Side-chain swaps in a minibinder against a YlxR domain-containing protein

The target was a YlxR domain-containing protein from Desulfurobacteriaceae.

Target sequence: MRTCVGCKVKDETDKFIRYVEFEGKPLPDIARKLPGRGFNICPNFNCIKNFVKKRFKNKVSPEEVYEYTVKALKDYFLHLLSLSHKTGVTVIGQDNIKRLGEREGTLILALDLSEKTKKRLMKSSYLIVDNVFTSLEIGNALRKDRTIGAVFVERAGIGRKLREIGEKLQKLINSRR

Starting binder: MDSLIELALEAASLLARMEDYKDKKYRKKLRKRAKKLAQKLKKAAKEAKDKKEKEKWLSFYKQIDKAIEEEAKKQ

The two are predicted to dock like this:
Amino acid sequence: MRTCVGCKVKDETDKFIRYVEFEGKPLPDIARKLPGRGFNICPNFNCIKNFVKKRFKNKVSPEEVYEYTVKALKDYFLHLLSLSHKTGVTVIGQDNIKRLGEREGTLILALDLSEKTKKRLMKSSYLIVDNVFTSLEIGNALRKDRTIGAVFVERAGIGRKLREIGEKLQKLINSRR
Amino acid sequence: MDSLIELALEAASLLARMEDYKDKKYRKKLRKRAKKLAQKLKKAAKEAKDKKEKEKWLSFYKQIDKAIEEEAKKQ
């Protein structure tokens, strides 16, 4: 159990983004590997804002911390997507995804995919990562010579970690609308 | 200073990737990259004009280097 520095909510450790102090600024520690005292923050801009005001006033803006955090989450998510594909837990493309039966996993929808197509692929059992990556970025992560509009990652193997990171990423981005 | 934060973030990313990959050969490659990055961080920290900040940066580098070695010992 950990407590958010920004809002004081208590939750499981994996619900928070960890930060450590470096050079008077908070450094996002997405994988919880950096040494030093950790600060746990909900994946929410208001919580980042409160954290910065409490500990880093006049050292860094909340917007700067948000941007570093989003970049770190996006980079790590794409790494996990690439590894998910290498380890065989991805389903690529809308036709293949539509043919899936009952599955738990993460559905990744390119920001340049039509809203009609997105709605047809969504299921309540999926974690949705939407409007975060272009189809080119997704295709590059999958090592394809083309754009990829939709990919599903099963909740298995490295795909479980991808789901954790994806949830934080989507929540954080949505918190700024 | 932005470049120093970016170096620290890259080191953290490499540590995370070492945990994610089970292939010893690939993990060894990532460790070498992380060590090179940590040395760049150390060099940048040594060039700092503020002696108190320099000491903090060098302490952080040592902690990063230790974390790299700990991760490398895992199978």

Every structure and effect described here was predicted by computation rather than measured.

The first variant, L4W+I64Y, replaced the binder's Leu4, which lay against target Phe22 and Glu23, and Ile64, which touched target Pro35. It was predicted to keep about the affinity of the starting design, which remained the reference, the design on which further swaps were made. Trp4 reached the same neighbours as leucine, so its bulk apparently added little, while Tyr64 found no stable partner.

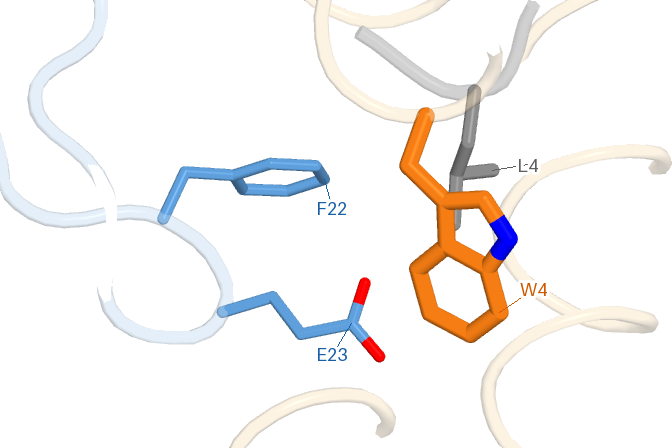
L4W beside target Phe22 and Glu23, with the old side chain gray, the new one orange and target residues blue. Dashes in these pictures mark polar contacts in a single prediction; the discussion ignores those that don't recur across predictions.

L15E+Q63Y changed Leu15 in the binder's first helix, which leaned on target Lys33, and Gln63 in its third, next to target Pro35. With these swaps, predicted binding appeared diminished. The binder could not be placed reliably, so its new contacts were unknown. Glutamate beside lysine looks attractive, but it may have been a poor substitute for leucine against the lysine's hydrocarbon stem.

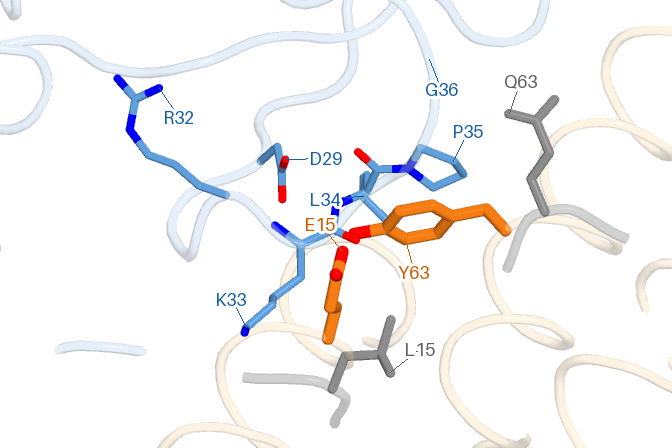
L15E+Q63Y laid onto the earlier design's pose, near target Lys33, Leu34 and Pro35.

A16S+E19R altered binder Ala16, which rested on target Tyr76, and Glu19, which formed a salt bridge with target Lys33. The change decreased the computed affinity. No dependable pose emerged, though arginine would plausibly repel Lys33, and serine would bring a hydroxyl into a nonpolar contact.

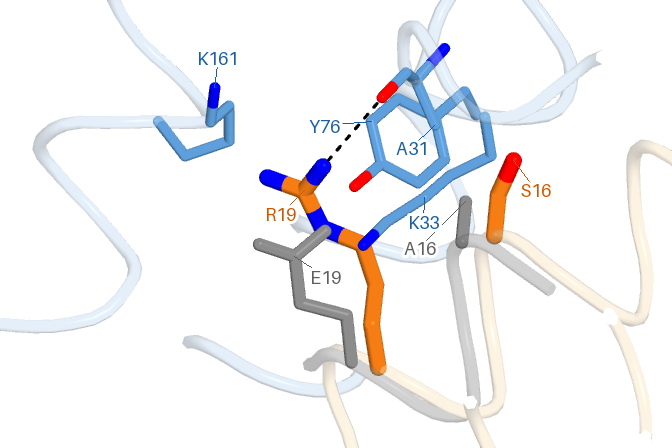
A16S+E19R with target Ala31, Lys33, Tyr76 and Lys161.

In L9I+D20G, the binder gave up Leu9, which touched target Leu27 and Pro28, and Asp20, which hydrogen-bonded to target Tyr76 and His79, touched Ile158 and paired with Lys161. This variant was expected to lose affinity. Its position on the target was uncertain. Glycine could replace none of the aspartate's side-chain interactions, a likely cost, although the isoleucine may have contributed.

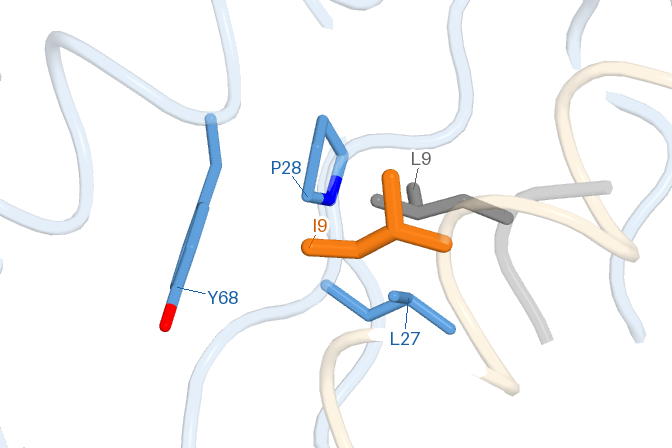
L9I with target Leu27, Pro28 and Tyr68.

A16V+D20T replaced binder Ala16 and Asp20, both in contact with target Tyr76. In their presence, modelled binding appeared weaker, and no trustworthy contacts could be read. Valine and threonine both branch close to the backbone, which helices tend to disfavor, and threonine lacks the charge to pair with target Lys161.

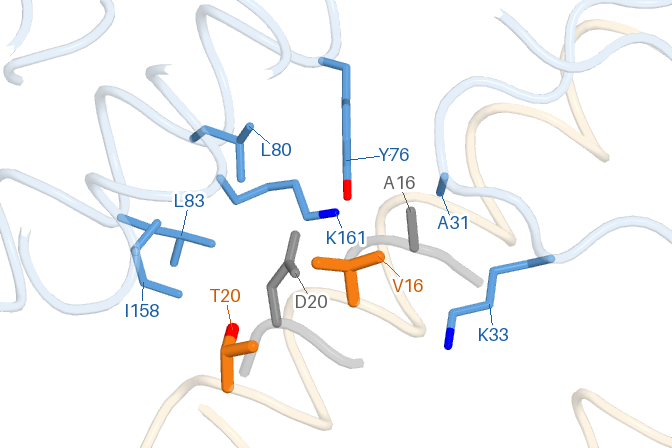
A16V+D20T with target residues including Tyr76, Ile158 and Lys161.

L15K+E71D involved two binder partners of target Lys33: Leu15, which lay along it, and Glu71, which made a salt bridge from the third helix. The pair lowered predicted affinity and left the binding geometry unresolved. Lys15 may have brought a like charge too close, or the shorter aspartate may have fallen short of the bridge.

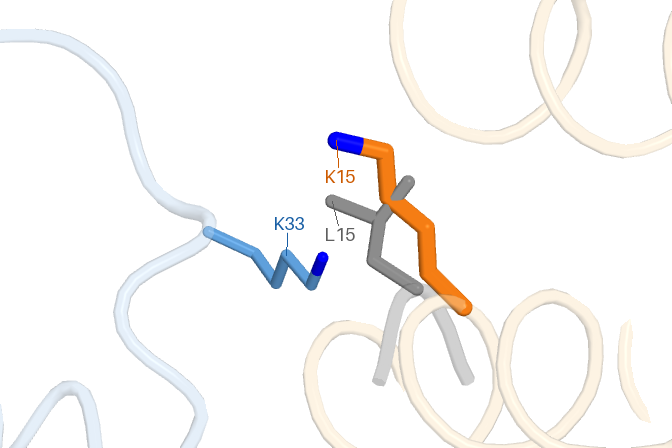
L15K beside target Lys33.

Y26D+W57S changed Tyr26 in the binder's second helix, which had no lasting target contact, and Trp57 in its third, which covered target Phe22 and Glu23 and hydrogen-bonded to the latter. The variant was predicted to gain affinity and became the reference. Asp26 formed a salt bridge with target Lys86, while Ser57 kept the hydrogen bond without the packing. Elsewhere, binder Ile5 reached target Phe22, and binder Glu19 paired with target Lys161. Either the new charge pairs or a resettling after removal of the bulky ring could have been responsible.

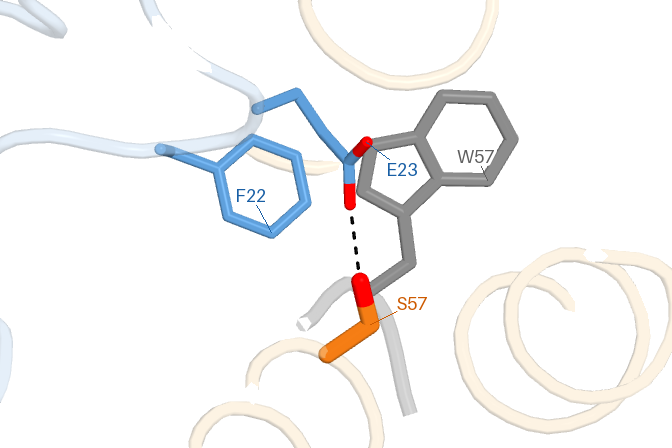
W57S beside target Phe22 and Glu23.

S57W+F60Y put tryptophan back in place of binder Ser57, the partner of target Glu23, and added a hydroxyl to Phe60, which sat against target Phe22 and Pro35. Predicted binding appeared reduced, with no well-defined pose. Since the starting design had accommodated Trp57, a polar group in a hydrophobic patch was a reasonable suspect, though the reversal may also have undone part of the earlier gain.

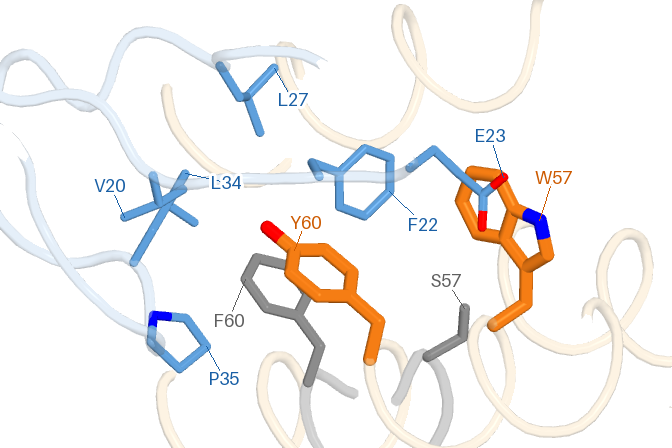
S57W+F60Y with target residues including Phe22, Glu23 and Pro35.

E19Q+D20V removed two binder charges: Glu19 had paired with target Lys33 and Lys161, and Asp20 with Lys161. The change left computed affinity essentially unaltered and was not kept. Gln19 still lay against Lys33, and Val20 traded its predecessor's polar bonds for packing with target Leu80, Leu83 and Ile158. Binder Phe60 and Ile64 also picked up target Val20 and Leu34, respectively. Hydrophobic contact apparently made up for the lost salt bridges.

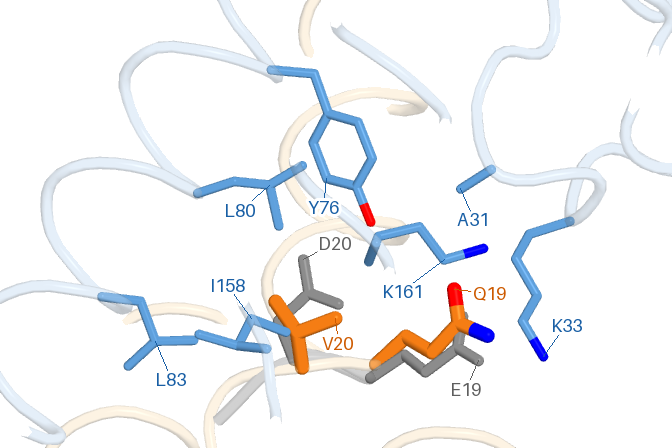
E19Q+D20V with target residues including Lys33, Leu80, Leu83 and Ile158.

L9F+A16L enlarged two residues on the binder's first helix, Leu9 by target Leu27 and Pro28, and Ala16 by target Tyr76. This variant was expected to lose a great deal of affinity. No reliable complex was available to show why, but either larger side chain might have held the helix away from the target.

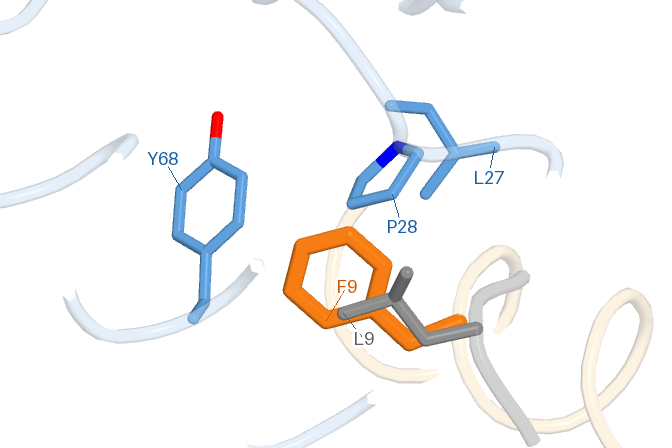
L9F with target Leu27, Pro28 and Tyr68.

R17F+A67D replaced binder Arg17, which lay on target His79, and Ala67, which only grazed target Lys33. With both present, modelled binding appeared diminished. The binder's placement was doubtful, so contacts offered no explanation.

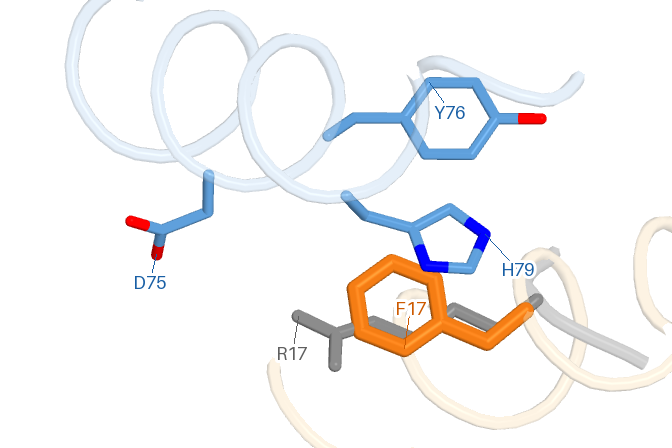
R17F with target Asp75, Tyr76 and His79.

L4M+E19Q changed binder Leu4, by then touching only target Glu23, and Glu19, with its bridges to target Lys33 and Lys161. The pair greatly increased predicted affinity, and this variant became the reference. Met4 lay across both Phe22 and Glu23 of the target, while Gln19 stayed against Lys33 without the bridges. Binder Ile5 gained target Tyr68, and binder Phe60 gained target Leu27. Flexible methionine may have let this hydrophobic cluster seat better. E19Q had brought no net gain alongside D20V, but neither swap was tested alone, so the credit could not be divided.

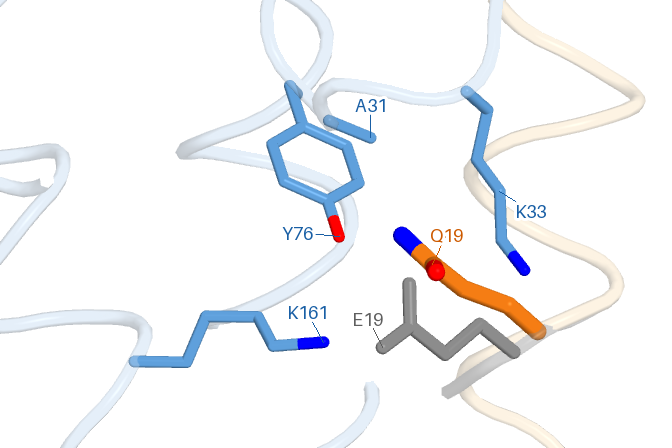
E19Q with target Ala31, Lys33, Tyr76 and Lys161.

F60L+E71D shrank binder Phe60, now touching target Phe22, Leu27 and Pro35, and Glu71, still paired with target Lys33. The variant was predicted to lose affinity heavily and had no convincing pose. Leucine probably could not fill the ring's space, and aspartate may have weakened the salt bridge.

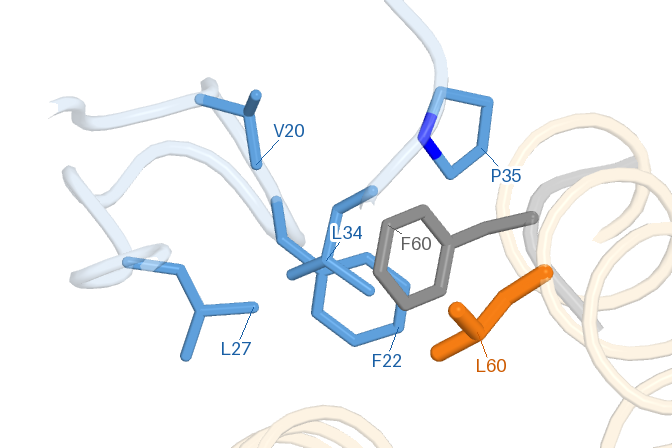
F60L with target Val20, Phe22, Leu27, Leu34 and Pro35.

R17F+D26S exchanged binder Arg17, next to target His79, and Asp26, which now only brushed target Lys86. In the presence of these swaps, computed binding appeared weaker. Phe17 touched target Tyr76 as well as His79, while Ser26 had no consistent partner. The extra aromatic contact did not explain the loss; the charge of either original residue may have mattered even without a close pairing.

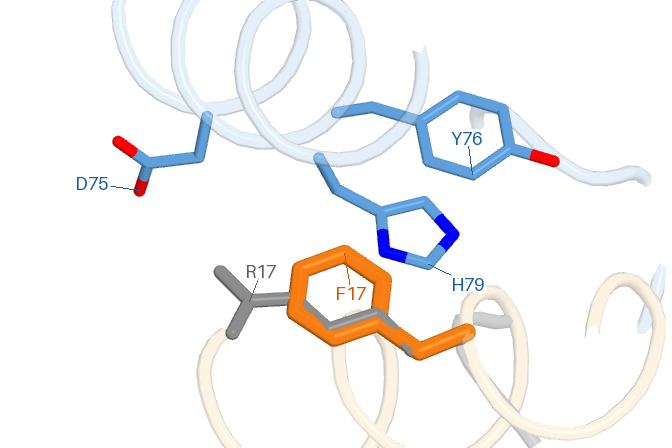
R17F beside target Asp75, Tyr76 and His79.

M4S+F60L trimmed binder Met4 and Phe60, which both pressed on target Phe22. The change sharply decreased predicted affinity. Ser4 offered only a hydrogen bond to target Glu23, and Leu60 kept Phe22 but lost target Leu27 and Pro35. Binder Ala12 and Leu15 also came away from target Leu34 and Lys33, suggesting a wider loosening. Both variants containing F60L thus fared very badly, which pointed to the ring's importance without isolating it.

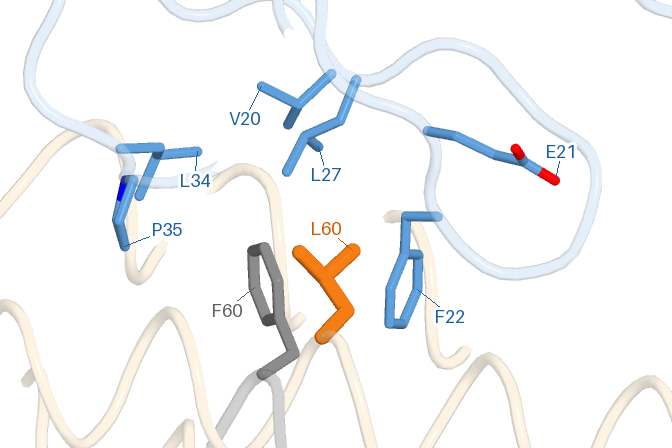
F60L among target residues including Phe22, Leu27 and Pro35.

R17N+E71A replaced binder Arg17, against target His79, and Glu71, the salt-bridge partner of target Lys33. This variant was expected to bind far more weakly. Asn17 still touched His79, but Ala71 made no steady contact, and binder Ile5, Leu41 and Phe60 lost target Tyr68, Phe22 and Leu27, respectively. With position 19 already neutral, removing the remaining bridge to Lys33 may have been especially costly.

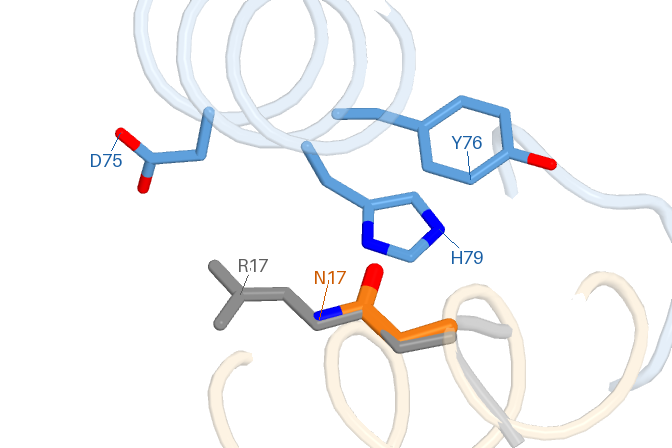
R17N with target Asp75, Tyr76 and His79.

M4H+F60E put polar residues in place of binder Met4 and Phe60, both neighbours of target Phe22. Modelled binding appeared diminished. His4 hydrogen-bonded to target Glu23 but left Phe22. Glu60 touched Phe22 and bonded to the backbone of Glu23, at the price of sitting near the negative charge of target Glu21. Binder Lys56 paired with Glu21, and binder Tyr61 and Ile64 met Phe22, which apparently compensated only in part.

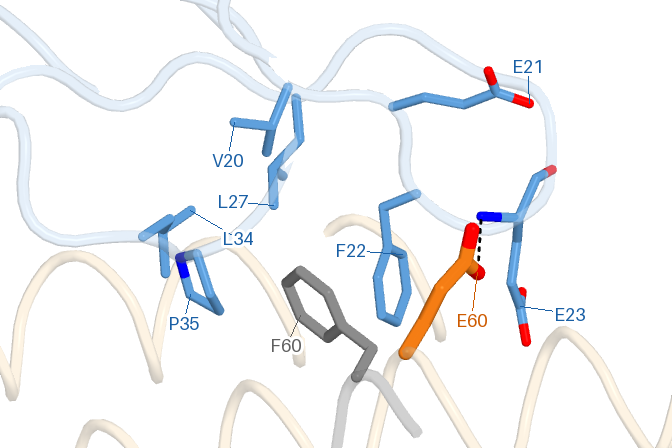
F60E with target residues including Glu21, Phe22 and Glu23.

I5W+L9N changed residues one turn apart on the binder's first helix: Ile5 touched target Lys25 and Tyr68, and Leu9 touched target Leu27, Pro28 and Tyr68. The change increased predicted affinity and was kept. Trp5 spread along target Phe22, Glu23 and the strand from Lys25 to Pro28 while retaining Tyr68, whereas Asn9 touched only Leu27. The broad ring seemed to take over surface that Leu9 had covered, perhaps helped by the smaller asparagine making room.

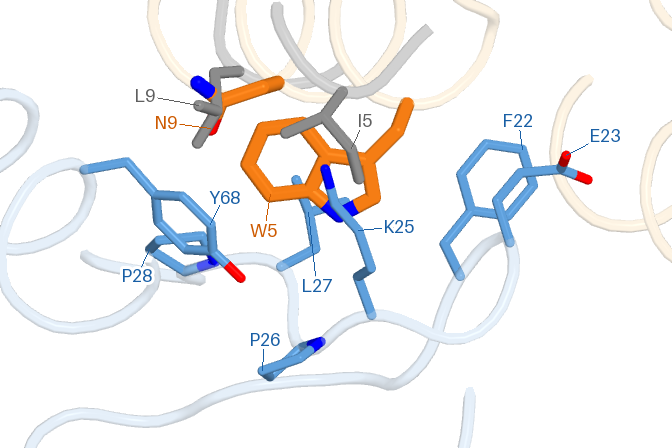
I5W+L9N with target Phe22, Glu23, Lys25 to Pro28, and Tyr68.

That variant was the best overall, carrying L4M+I5W+L9N+E19Q+Y26D+W57S. It had a confidently modelled interface and was predicted to bind far better than the starting design.

Final binder: MDSMWELANEAASLLARMQDYKDKKDRKKLRKRAKKLAQKLKKAAKEAKDKKEKEKSLSFYKQIDKAIEEEAKKQ

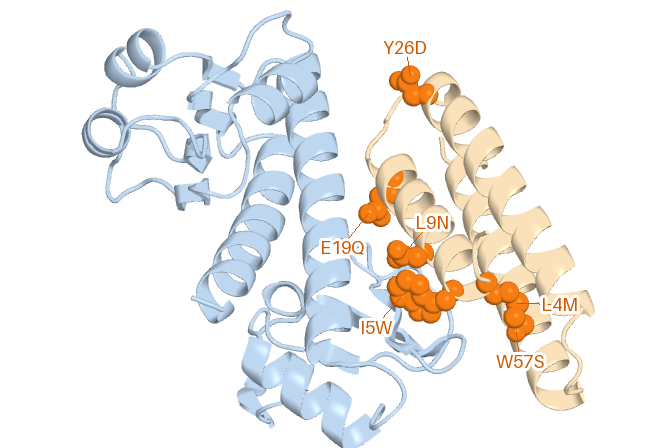
The final complex, with the target pale blue, the binder pale orange and side chains that differ from the start as orange spheres.

Taken together, the predictions favored broad hydrophobic cover of the target surface around Phe22, Leu27 and Pro35. The binder supplied it with a flexible methionine at 4, tryptophan at 5 paired with a smaller residue at 9, and phenylalanine at 60. Serine sufficed at 57 to hydrogen-bond to target Glu23. Facing target Tyr76 and His79, the preferred binder kept a small Ala16, Arg17 and Asp20, although valine at 20 was tolerated alongside Gln19. Target Lys33 was well served by a neutral glutamine at binder position 19 and a full-length glutamate at 71, and aspartate at 26 may have helped near target Lys86.

Because the swaps came in pairs, the cautions were less certain for any single position. The predictions disfavored binders that replaced Phe60, put serine or histidine at 4, enlarged Ala16, exchanged Arg17, shortened or neutralized Glu71, or brought positive charge toward target Lys33.